# Editing a nanobody against a VbhA antitoxin domain protein

The target is an antitoxin VbhA domain-containing protein from Planctomycetota, or possibly one domain of it.

Target sequence: MSATATPSVLDRMLDPVRDCLTPEVARRILALRADPVTQAKLDEYAEKNAGGTITPAELDEYDAMVQAGNMIAVLQAKARAVVGR

Starting nanobody: QVQLVESGGGLVQAGGSLRLSCAVSGRTSLVNFVGWFRQAPGKEREFVAGIQRVTGETYVADSAKGRFTISRDNAKNSVYLQMDSLKPEDTALYYCAAKASGFFINPEDPEKYNYWGQGTQVTVSS

The two are predicted to dock like this:
Amino acid sequence: MSATATPSVLDRMLDPVRDCLTPEVARRILALRADPVTQAKLDEYAEKNAGGTITPAELDEYDAMVQAGNMIAVLQAKARAVVGR
Amino acid sequence: QVQLVESGGGLVQAGGSLRLSCAVSGRTSLVNFVGWFRQAPGKEREFVAGIQRVTGETYVADSAKGRFTISRDNAKNSVYLQMDSLKPEDTALYYCAAKASGFFINPEDPEKYNYWGQGTQVTVSS
Repeated sequence: MSATATPSVLDRMLDPVRDCLTPEVARRILALRADPVTQAKLDEYAEKNAGGTITPAELDEYDAMVQAGNMIAVLQAKARAVVGR
Repeated sequence: QVQLVESGGGLVQAGGSLRLSCAVSGRTSLVNFVGWFRQAPGKEREFVAGIQRVTGETYVADSAKGRFTISRDNAKNSVYLQMDSLKPEDTALYYCAAKASGFFINPEDPEKYNYWGQGTQVTVSS
């Protein structure tokens, strides 16, 4: 039985992206922001989850949105490493 | 459901240190950012430090830079605030807060946090 997944599994899977990034592309990745509609949906689902009213379908979408956000956060961390060189 | 429980507060003399803990429970995969806020009597709640739990990237308010360090232990679903060189003005009720963030976060806005702990009191005597 393998050890628990490291917090960096996504980070390791995306590590090769560093070699694909020019400084210009890296800076554009760092400038990405969630649009207001996406952020409002995240807030709505977080409130429903906290209040116990989130449906299973909503929870699945919420989980997917959180994982996408984590992927973007990892990409931005990789982009910071590129521009810091 | 996501629950946050703070611990580690107490009374300490100026110049001393405390380590606050925030235990995150429930469906912890839905919480990717954790922040610490504090509120002194008669003042508004202010951001102290925050950490993105997946990347480990940290954010520290100017009033705390050089003195406070935030860290995580994802295996224990916990976030820690190490407070060194404490001053009487650090006296406050300290709250742990959490959110599911997209890919950019403004860590200083308490209205963006969806889960809050009950707070742990830190008192720094002169």

The site is mostly helical, with a loop at target residues Leu32 to Ala34. Of the nanobody's three binding loops, CDR1 starts near the target's Asp63, CDR2 follows the stretch from Asn70 to Arg80, and CDR3 reaches both the target loop and the surface around Asn49 and Tyr62.

All structures and outcomes here are computed predictions, and no binding has been measured. Each round edits the best nanobody so far, called the parent. Numbering runs sequentially along each chain rather than following an antibody scheme.

## Round 1: asparagine 32 to threonine, phenylalanine 104 to leucine, glutamate 108 to threonine

In CDR1, Asn32 hydrogen-bonds to the target's Asn70. In CDR3, Phe104 rests against target Arg33, while Glu108 has no regular partner. How does predicted affinity change?

Result: It holds steady, and the parent stays.

Thr32 only grazes the target's Val66 and Asn70, and neither Leu104 nor Thr108 makes lasting contact. Both old interactions appear dispensable.

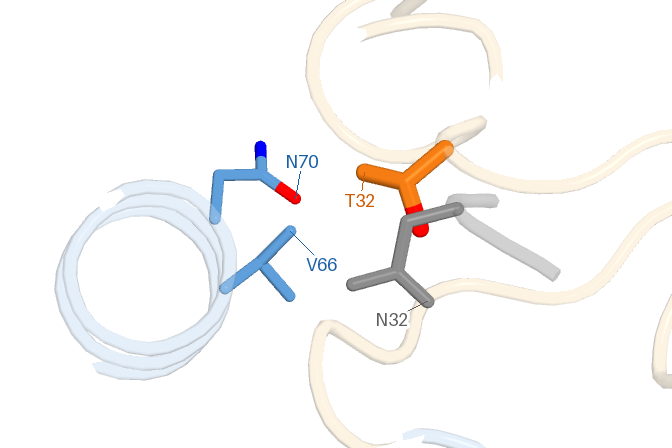
Asparagine 32 to threonine beside target Val66 and Asn70, with the old side chain gray, the new one orange and target residues blue. Throughout, dashed lines are the polar contacts of just the one model drawn; the text counts only contacts that most of the models share.

## Round 2: valine 54 to tyrosine, threonine 55 to phenylalanine, phenylalanine 103 to asparagine

In CDR2, Val54 touches target Asn70, and Thr55 meets target Ala73 and Val74. CDR3's Phe103 nestles against the target's Leu32, Arg33, Ala34 and Ile72. Where does this variant land relative to the parent?

Result: Far below it in predicted binding.

The complex can no longer be modelled reliably. Asparagine may be too small and polar to replace the ring, or two new aromatics may crowd CDR2.

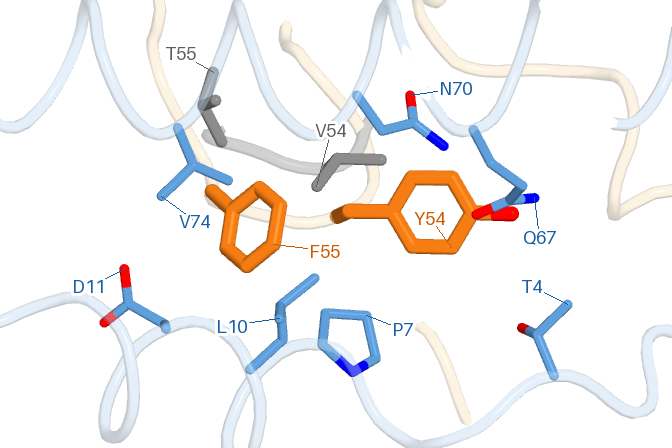
Valine 54 to tyrosine and threonine 55 to phenylalanine, with target residues including Leu10, Asn70 and Val74.

## Round 3: alanine 100 to glycine

CDR3's Ala100 presses against the target's Tyr62. Is removing its methyl group a gain or a loss?

Result: A predicted gain, and Gly100 joins the parent.

Glycine just skims the target's Leu42, Tyr62 and Val66, while binder Arg27 adds packing against target Asp63. Less bulk may let the nanobody seat more comfortably.

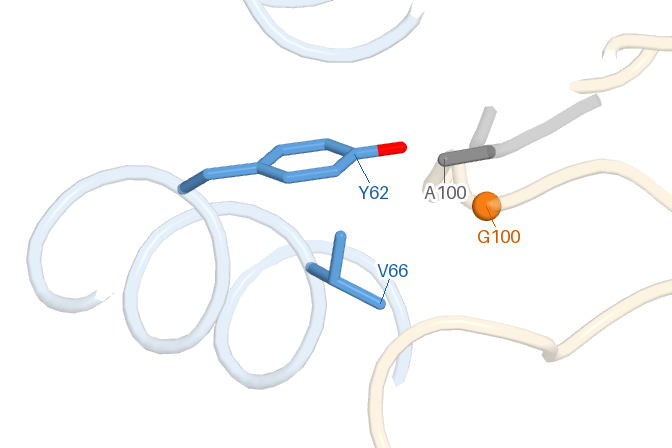
Alanine 100 to glycine, with target Tyr62 and Val66.

## Round 4: phenylalanine 104 to glycine

In this parent, CDR3's Phe104 has no consistent target partner. Does binding get better or worse?

Result: Worse, according to the prediction, so the edit is dropped.

The Gly104 backbone hydrogen-bonds to target Arg33, and binder Tyr115 gains a bond to target Tyr62. However, binder Ser29 and Gln52 lose theirs to target Asp63 and Asn70. A looser loop may shift how this particular parent sits.

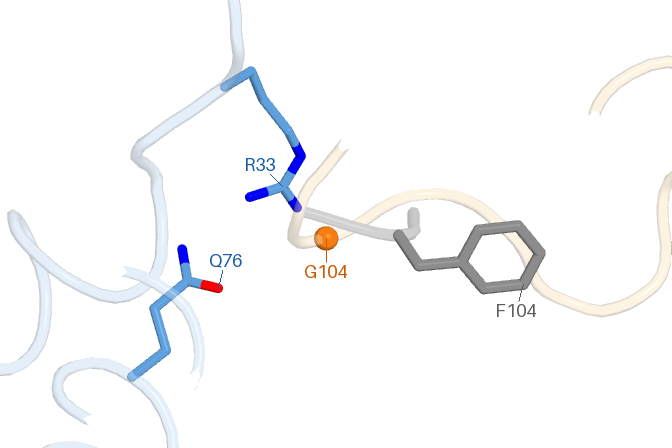
Phenylalanine 104 to glycine near target Arg33 and Gln76, with the old binder overlaid on the new pose.

## Round 5: glycine 102 to alanine, asparagine 114 to histidine

Both are in CDR3. Gly102 brushes the target's Gly69, Asn70 and Ala73, and Asn114 lies against its Ala46. Which way does predicted binding move?

Result: Upward, and both edits carry forward.

Ala102 lightly meets the target's Leu42, Met65, Gly69 and Ile72, and His114 keeps the Ala46 contact. Binder Tyr115 gains a hydrogen bond to target Tyr62. A methyl plausibly suits those nonpolar neighbors, though either edit could be responsible.

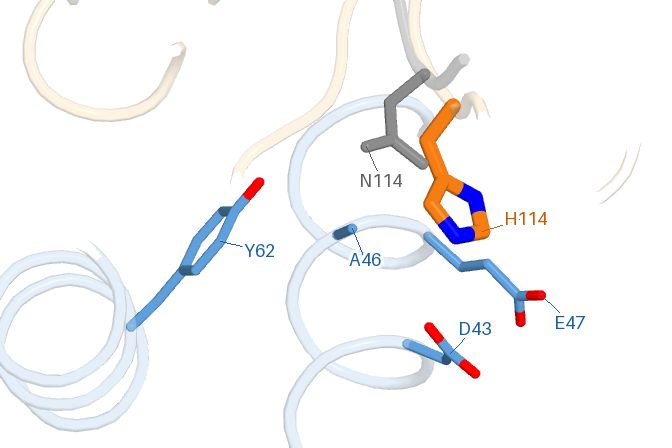
Asparagine 114 to histidine, with target Asp43, Ala46, Glu47 and Tyr62.

## Round 6: phenylalanine 103 to methionine

Phe103 spans the target's Leu32 to Ala34 loop and Ile72. Would methionine bind better or worse?

Result: Neither, as modelled, so phenylalanine stays.

Met103 reaches the same four residues, suggesting that a long hydrophobic side chain can stand in for the ring.

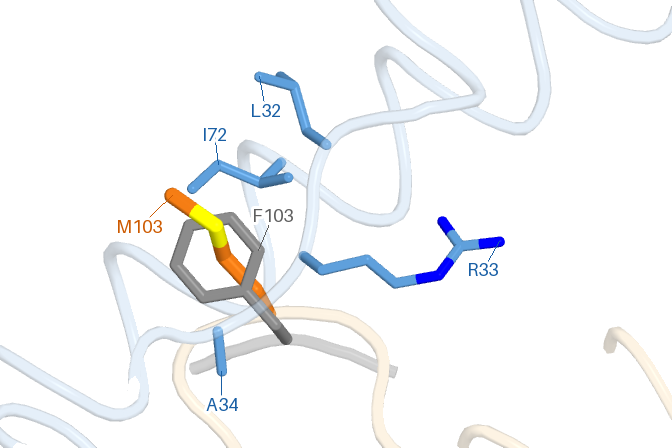
Phenylalanine 103 to methionine, with target Leu32, Arg33, Ala34 and Ile72.

## Round 7: serine 101 to asparagine, proline 110 to glutamate

In CDR3, Ser101 grazes the target's Leu42, Val66 and Gly69, while Pro110 makes no lasting contact. What happens to predicted affinity?

Result: It rises, and this variant becomes the parent.

Asn101 brushes target Met65, Val66 and Gly69, Glu110 finds no partner, and binder Asn32 loses packing against target Asn70. These contacts do not explain the gain.

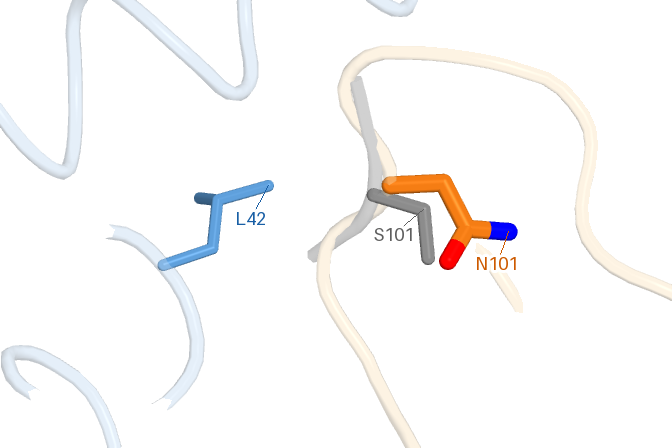
Serine 101 to asparagine, with target Leu42.

## Round 8: arginine 53 to leucine, glutamate 108 to aspartate

Neither CDR2's Arg53 nor CDR3's Glu108 consistently reaches the target. Where does the variant land?

Result: On par in predicted binding, leaving the parent unchanged.

The replacements also stay out of contact. Binder Gln52 loses its hydrogen bond to target Asn70, apparently at little cost.

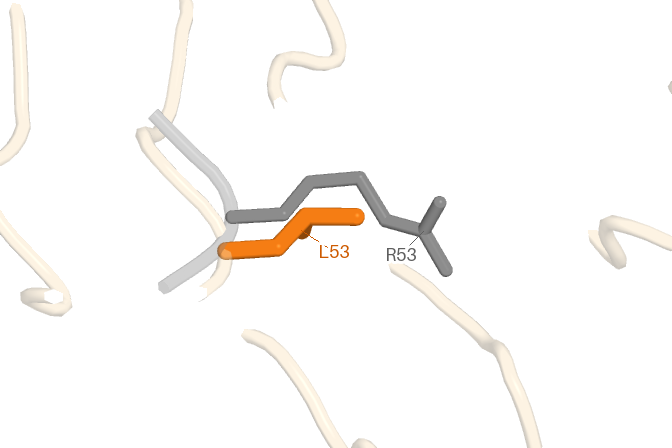
Arginine 53 to leucine, with no target residue near enough to draw.

## Round 9: serine 29 to glutamate, leucine 30 to phenylalanine, phenylalanine 103 to leucine

CDR1's Ser29 hydrogen-bonds to target Asp63 and has a backbone bond with target Gln67. Its neighbor Leu30 touches target Leu59, Tyr62 and Asp63, while Phe103 spans the target loop and Ile72. Gain or loss?

Result: A large predicted loss.

Phe30 keeps its partners, but Glu29 loses both bonds and Leu103 retains only target Ile72. Binder Arg27 also loses its packing and its salt bridge to target Asp63. Repulsion between Glu29 and that aspartate is a plausible cause, as is leucine's shorter reach.

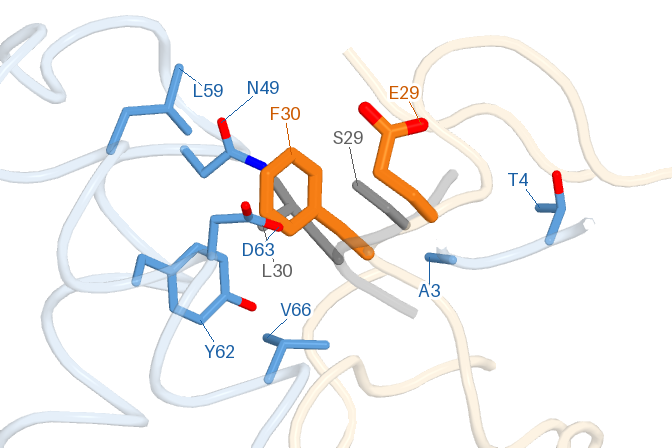
Serine 29 to glutamate and leucine 30 to phenylalanine, with target residues including Leu59, Tyr62, Asp63 and Val66.

## Round 10: arginine 27 to lysine, phenylalanine 103 to tyrosine, isoleucine 105 to leucine

CDR1's Arg27 lies against target Leu59 and forms a salt bridge with target Asp63. In CDR3, Phe103 covers the target loop and Ile72, and Ile105 skims target Gln39. Does binding get better or worse?

Result: Most likely neither, by the prediction. The parent stands.

Each replacement reproduces the old contacts, probably because the positive charge, aromatic ring and aliphatic character all survive.

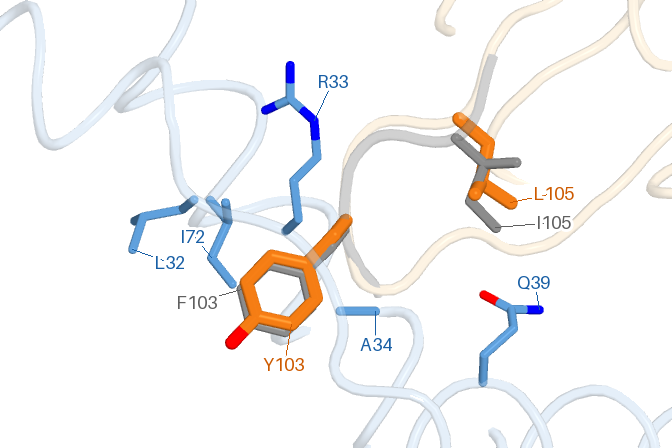
Phenylalanine 103 to tyrosine and isoleucine 105 to leucine, with target Leu32, Arg33, Ala34, Gln39 and Ile72.

## Round 11: glutamate 57 to aspartate

CDR2's Glu57 touches the target's Ala77 and forms a salt bridge with its Arg80. Which way does predicted binding move?

Result: In neither direction, so Glu57 stays.

The shorter Asp57 gives up the packing but keeps the salt bridge, suggesting that charge matters more than length.

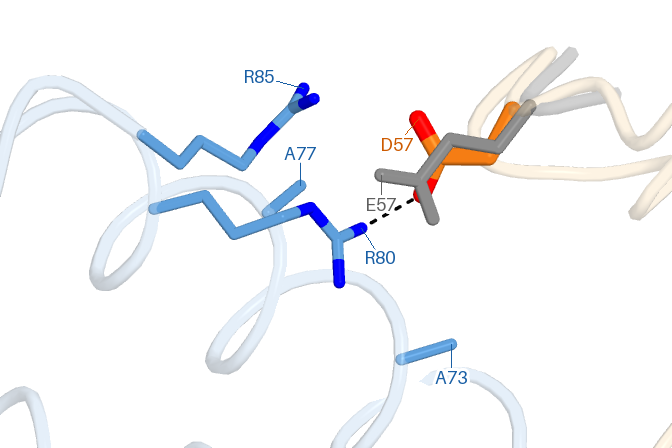
Glutamate 57 to aspartate, with target Ala73, Ala77, Arg80 and Arg85.

## Round 12: alanine 102 to glutamine, phenylalanine 104 to tyrosine, tyrosine 115 to tryptophan

In CDR3, Ala102 brushes a largely nonpolar patch around target Met65, Phe104 leans on target Arg33, and Tyr115 hydrogen-bonds to target Asn49 and Tyr62. Would this variant bind better or worse?

Result: Far worse than the parent, as modelled.

Tyr104 adds packing and a hydrogen bond at target Ala34, but Gln102 falls out of contact and Trp115 loses both bonds. The missing hydroxyl at 115 and the polar bulk at 102 are both reasonable suspects.

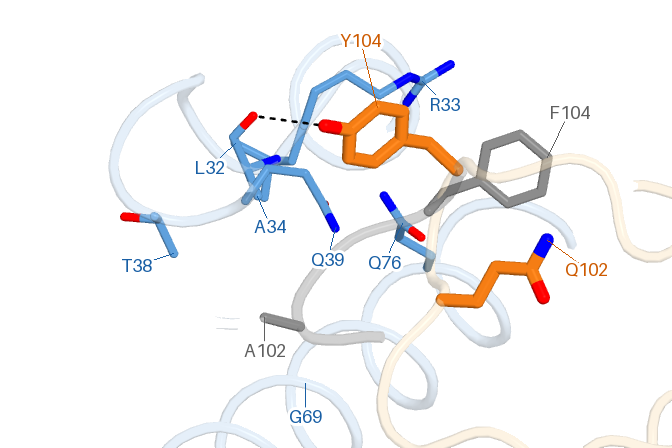
Alanine 102 to glutamine and phenylalanine 104 to tyrosine, with target residues including Arg33, Ala34, Thr38 and Gly69.

## Round 13: serine 29 to threonine, valine 54 to methionine

CDR1's Ser29 bonds with target Asp63 and Gln67, and CDR2's Val54 rests on target Asn70. How does predicted affinity respond?

Result: It holds steady, and neither edit is kept.

Thr29, which also carries a hydroxyl, preserves both bonds. Met54 additionally reaches target Leu10, without evident benefit.

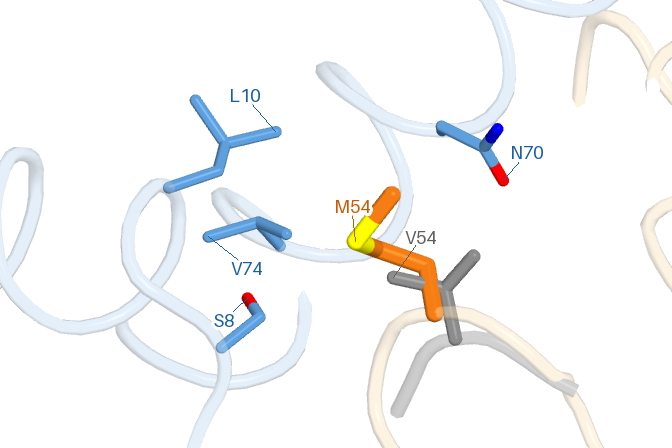
Valine 54 to methionine, with target Ser8, Leu10, Asn70 and Val74.

## Round 14: isoleucine 105 to valine

CDR3's Ile105 makes only glancing contact with target Gln39. Where does valine land relative to the parent?

Result: Level with it in predicted binding, so isoleucine remains.

Val105 makes the same faint contact, so the removed carbon probably contributes little.

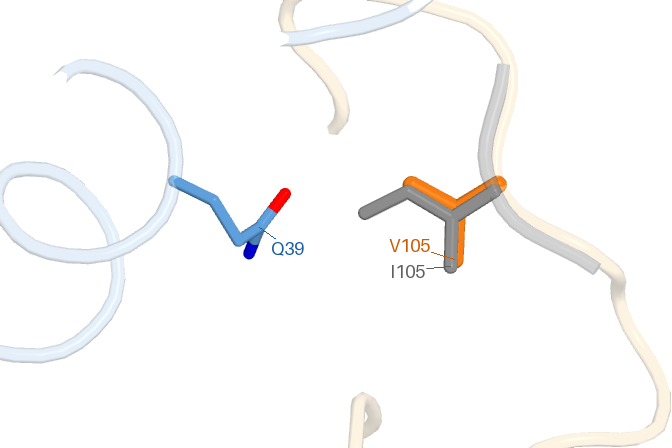
Isoleucine 105 to valine, with target Gln39.

## Round 15: glutamine 52 to tyrosine

CDR2's Gln52 hydrogen-bonds to the target's Asn70 and sits against its Ala73. Is tyrosine a gain or a loss?

Result: A predicted loss.

Tyr52 keeps the packing but not the bond. Since that bond disappears harmlessly in round 8, an awkward fit for the bulky ring seems the likelier cause.

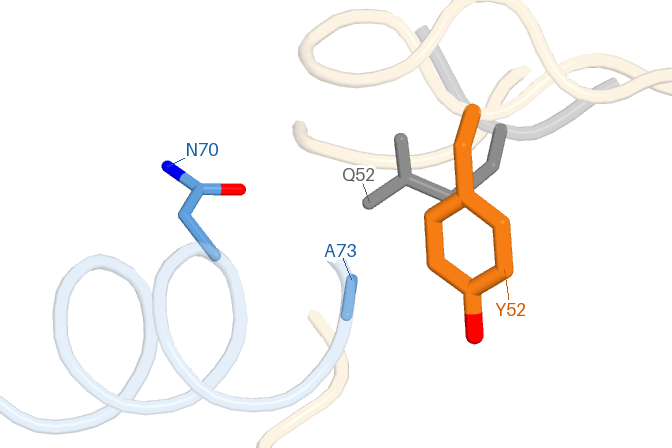
Glutamine 52 to tyrosine, with target Asn70 and Ala73.

## Round 16: glycine 100 to valine, phenylalanine 104 to proline

In CDR3, Gly100 skims target Leu42 and Val66, and Phe104 leans on target Arg33. Does binding get better or worse?

Result: It is expected to get worse, and the parent stays.

Val100 presses on target Tyr62 and Val66, and Pro104 keeps the old contact, but binder Ser29 loses both hydrogen bonds. Bulk at 100 may push CDR1 out of position, in keeping with round 3, though proline could also distort CDR3.

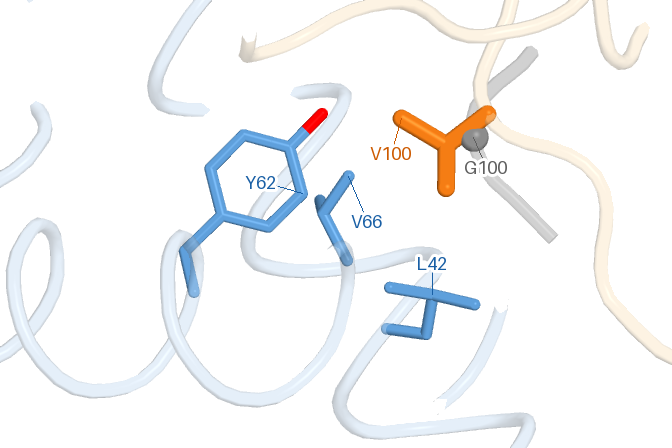
Glycine 100 to valine, with target Leu42, Tyr62 and Val66.

## Round 17: asparagine 32 to alanine, glutamine 52 to isoleucine, phenylalanine 104 to glycine

Asn32 and Gln52 both hydrogen-bond to target Asn70, and touch target Val66 and Ala73 respectively. Phe104 rests on target Arg33. Which way does predicted binding move?

Result: Upward, and all three edits carry forward.

The new residues make only faint contacts, but binder Phe103 now also meets target Gly69 and Ala73, and binder Val54 gains target Val74. Trimming side chains may let these neighbors settle closer. Gly104 alone is unfavorable in round 4, so its effect may depend on context, or the other edits may outweigh it.

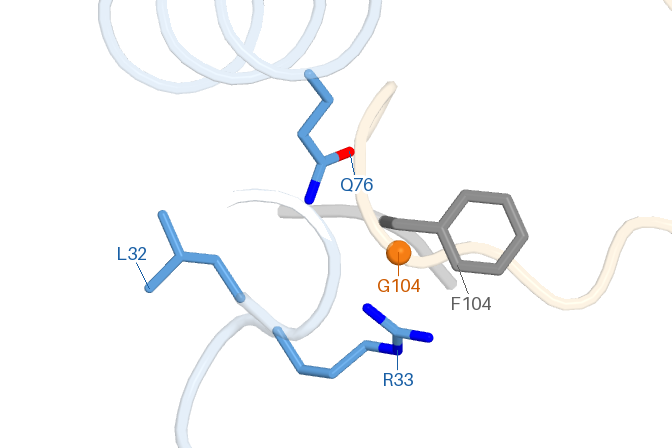
Phenylalanine 104 to glycine, with target Leu32, Arg33 and Gln76.

## Round 18: isoleucine 52 to methionine, glutamate 57 to aspartate, glycine 100 to isoleucine

Ile52 grazes target Ala73, Glu57 engages target Ala77 and Arg80, and Gly100 brushes target Val66. Would this variant bind better or worse?

Result: Far worse than the parent, by the prediction.

No dependable arrangement of the complex emerges, so contacts cannot be read. Asp57 is tolerated in round 11, and earlier rounds point toward crowding at 100, although Met52 may contribute.

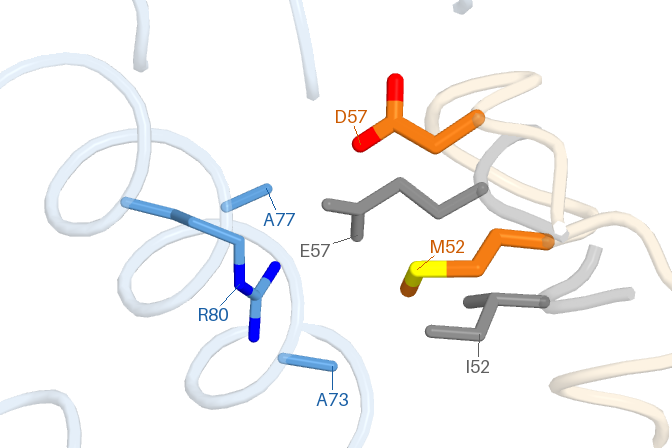
Isoleucine 52 to methionine and glutamate 57 to aspartate, with target Ala73, Ala77 and Arg80.

## The resulting design

The best design comes from round 17 and carries Ala32, Ile52, Gly100, Asn101, Ala102, Gly104, Glu110 and His114. Its predicted binding is far better than the starting nanobody's, and its interface is modelled with confidence.

Final sequence: QVQLVESGGGLVQAGGSLRLSCAVSGRTSLVAFVGWFRQAPGKEREFVAGIIRVTGETYVADSAKGRFTISRDNAKNSVYLQMDSLKPEDTALYYCAAKGNAFGINPEDEEKYHYWGQGTQVTVSS

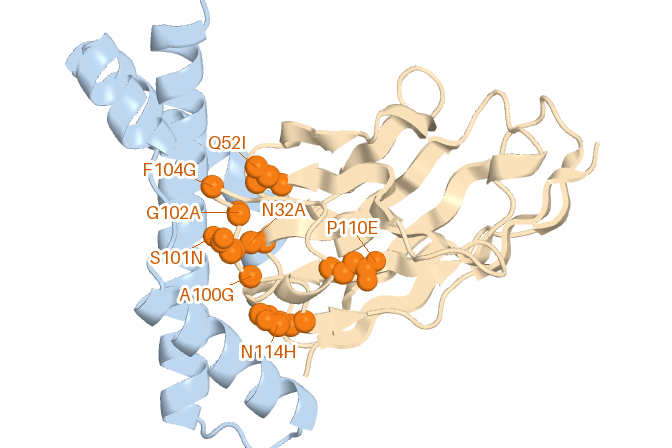
The final complex, with the target pale blue, the binder pale orange and side chains that differ from the start as orange spheres.

## What this target wants from a binder

The predictions favor a large, mostly hydrophobic side chain at binder position 103, spanning the target's Leu32 to Ala34 loop and Ile72. Phenylalanine, methionine and tyrosine all serve, while leucine and asparagine appear only in much poorer combinations.

Polar contacts hold the rest of the site. The favored binder has arginine or lysine at 27 and serine or threonine at 29, both facing target Asp63, plus either acid at 57 for target Arg80. Its Tyr115 bonds with target Asn49 and Tyr62, and in the final design His114 bonds with target Asp43. Binder Leu30, Val54 and Thr55 add packing along the helical surface.

Where the binder passes close to the target, the predictions favor small residues: glycine at 100 and, less certainly, alanine at 102. They argue against bulk at 100 and tyrosine at 52. Glutamate at 29, glutamine at 102 and tryptophan at 115 also look risky, though none is tried alone. The hydrogen bonds to target Asn70 appear expendable, suggesting that overall fit matters more than keeping every polar contact.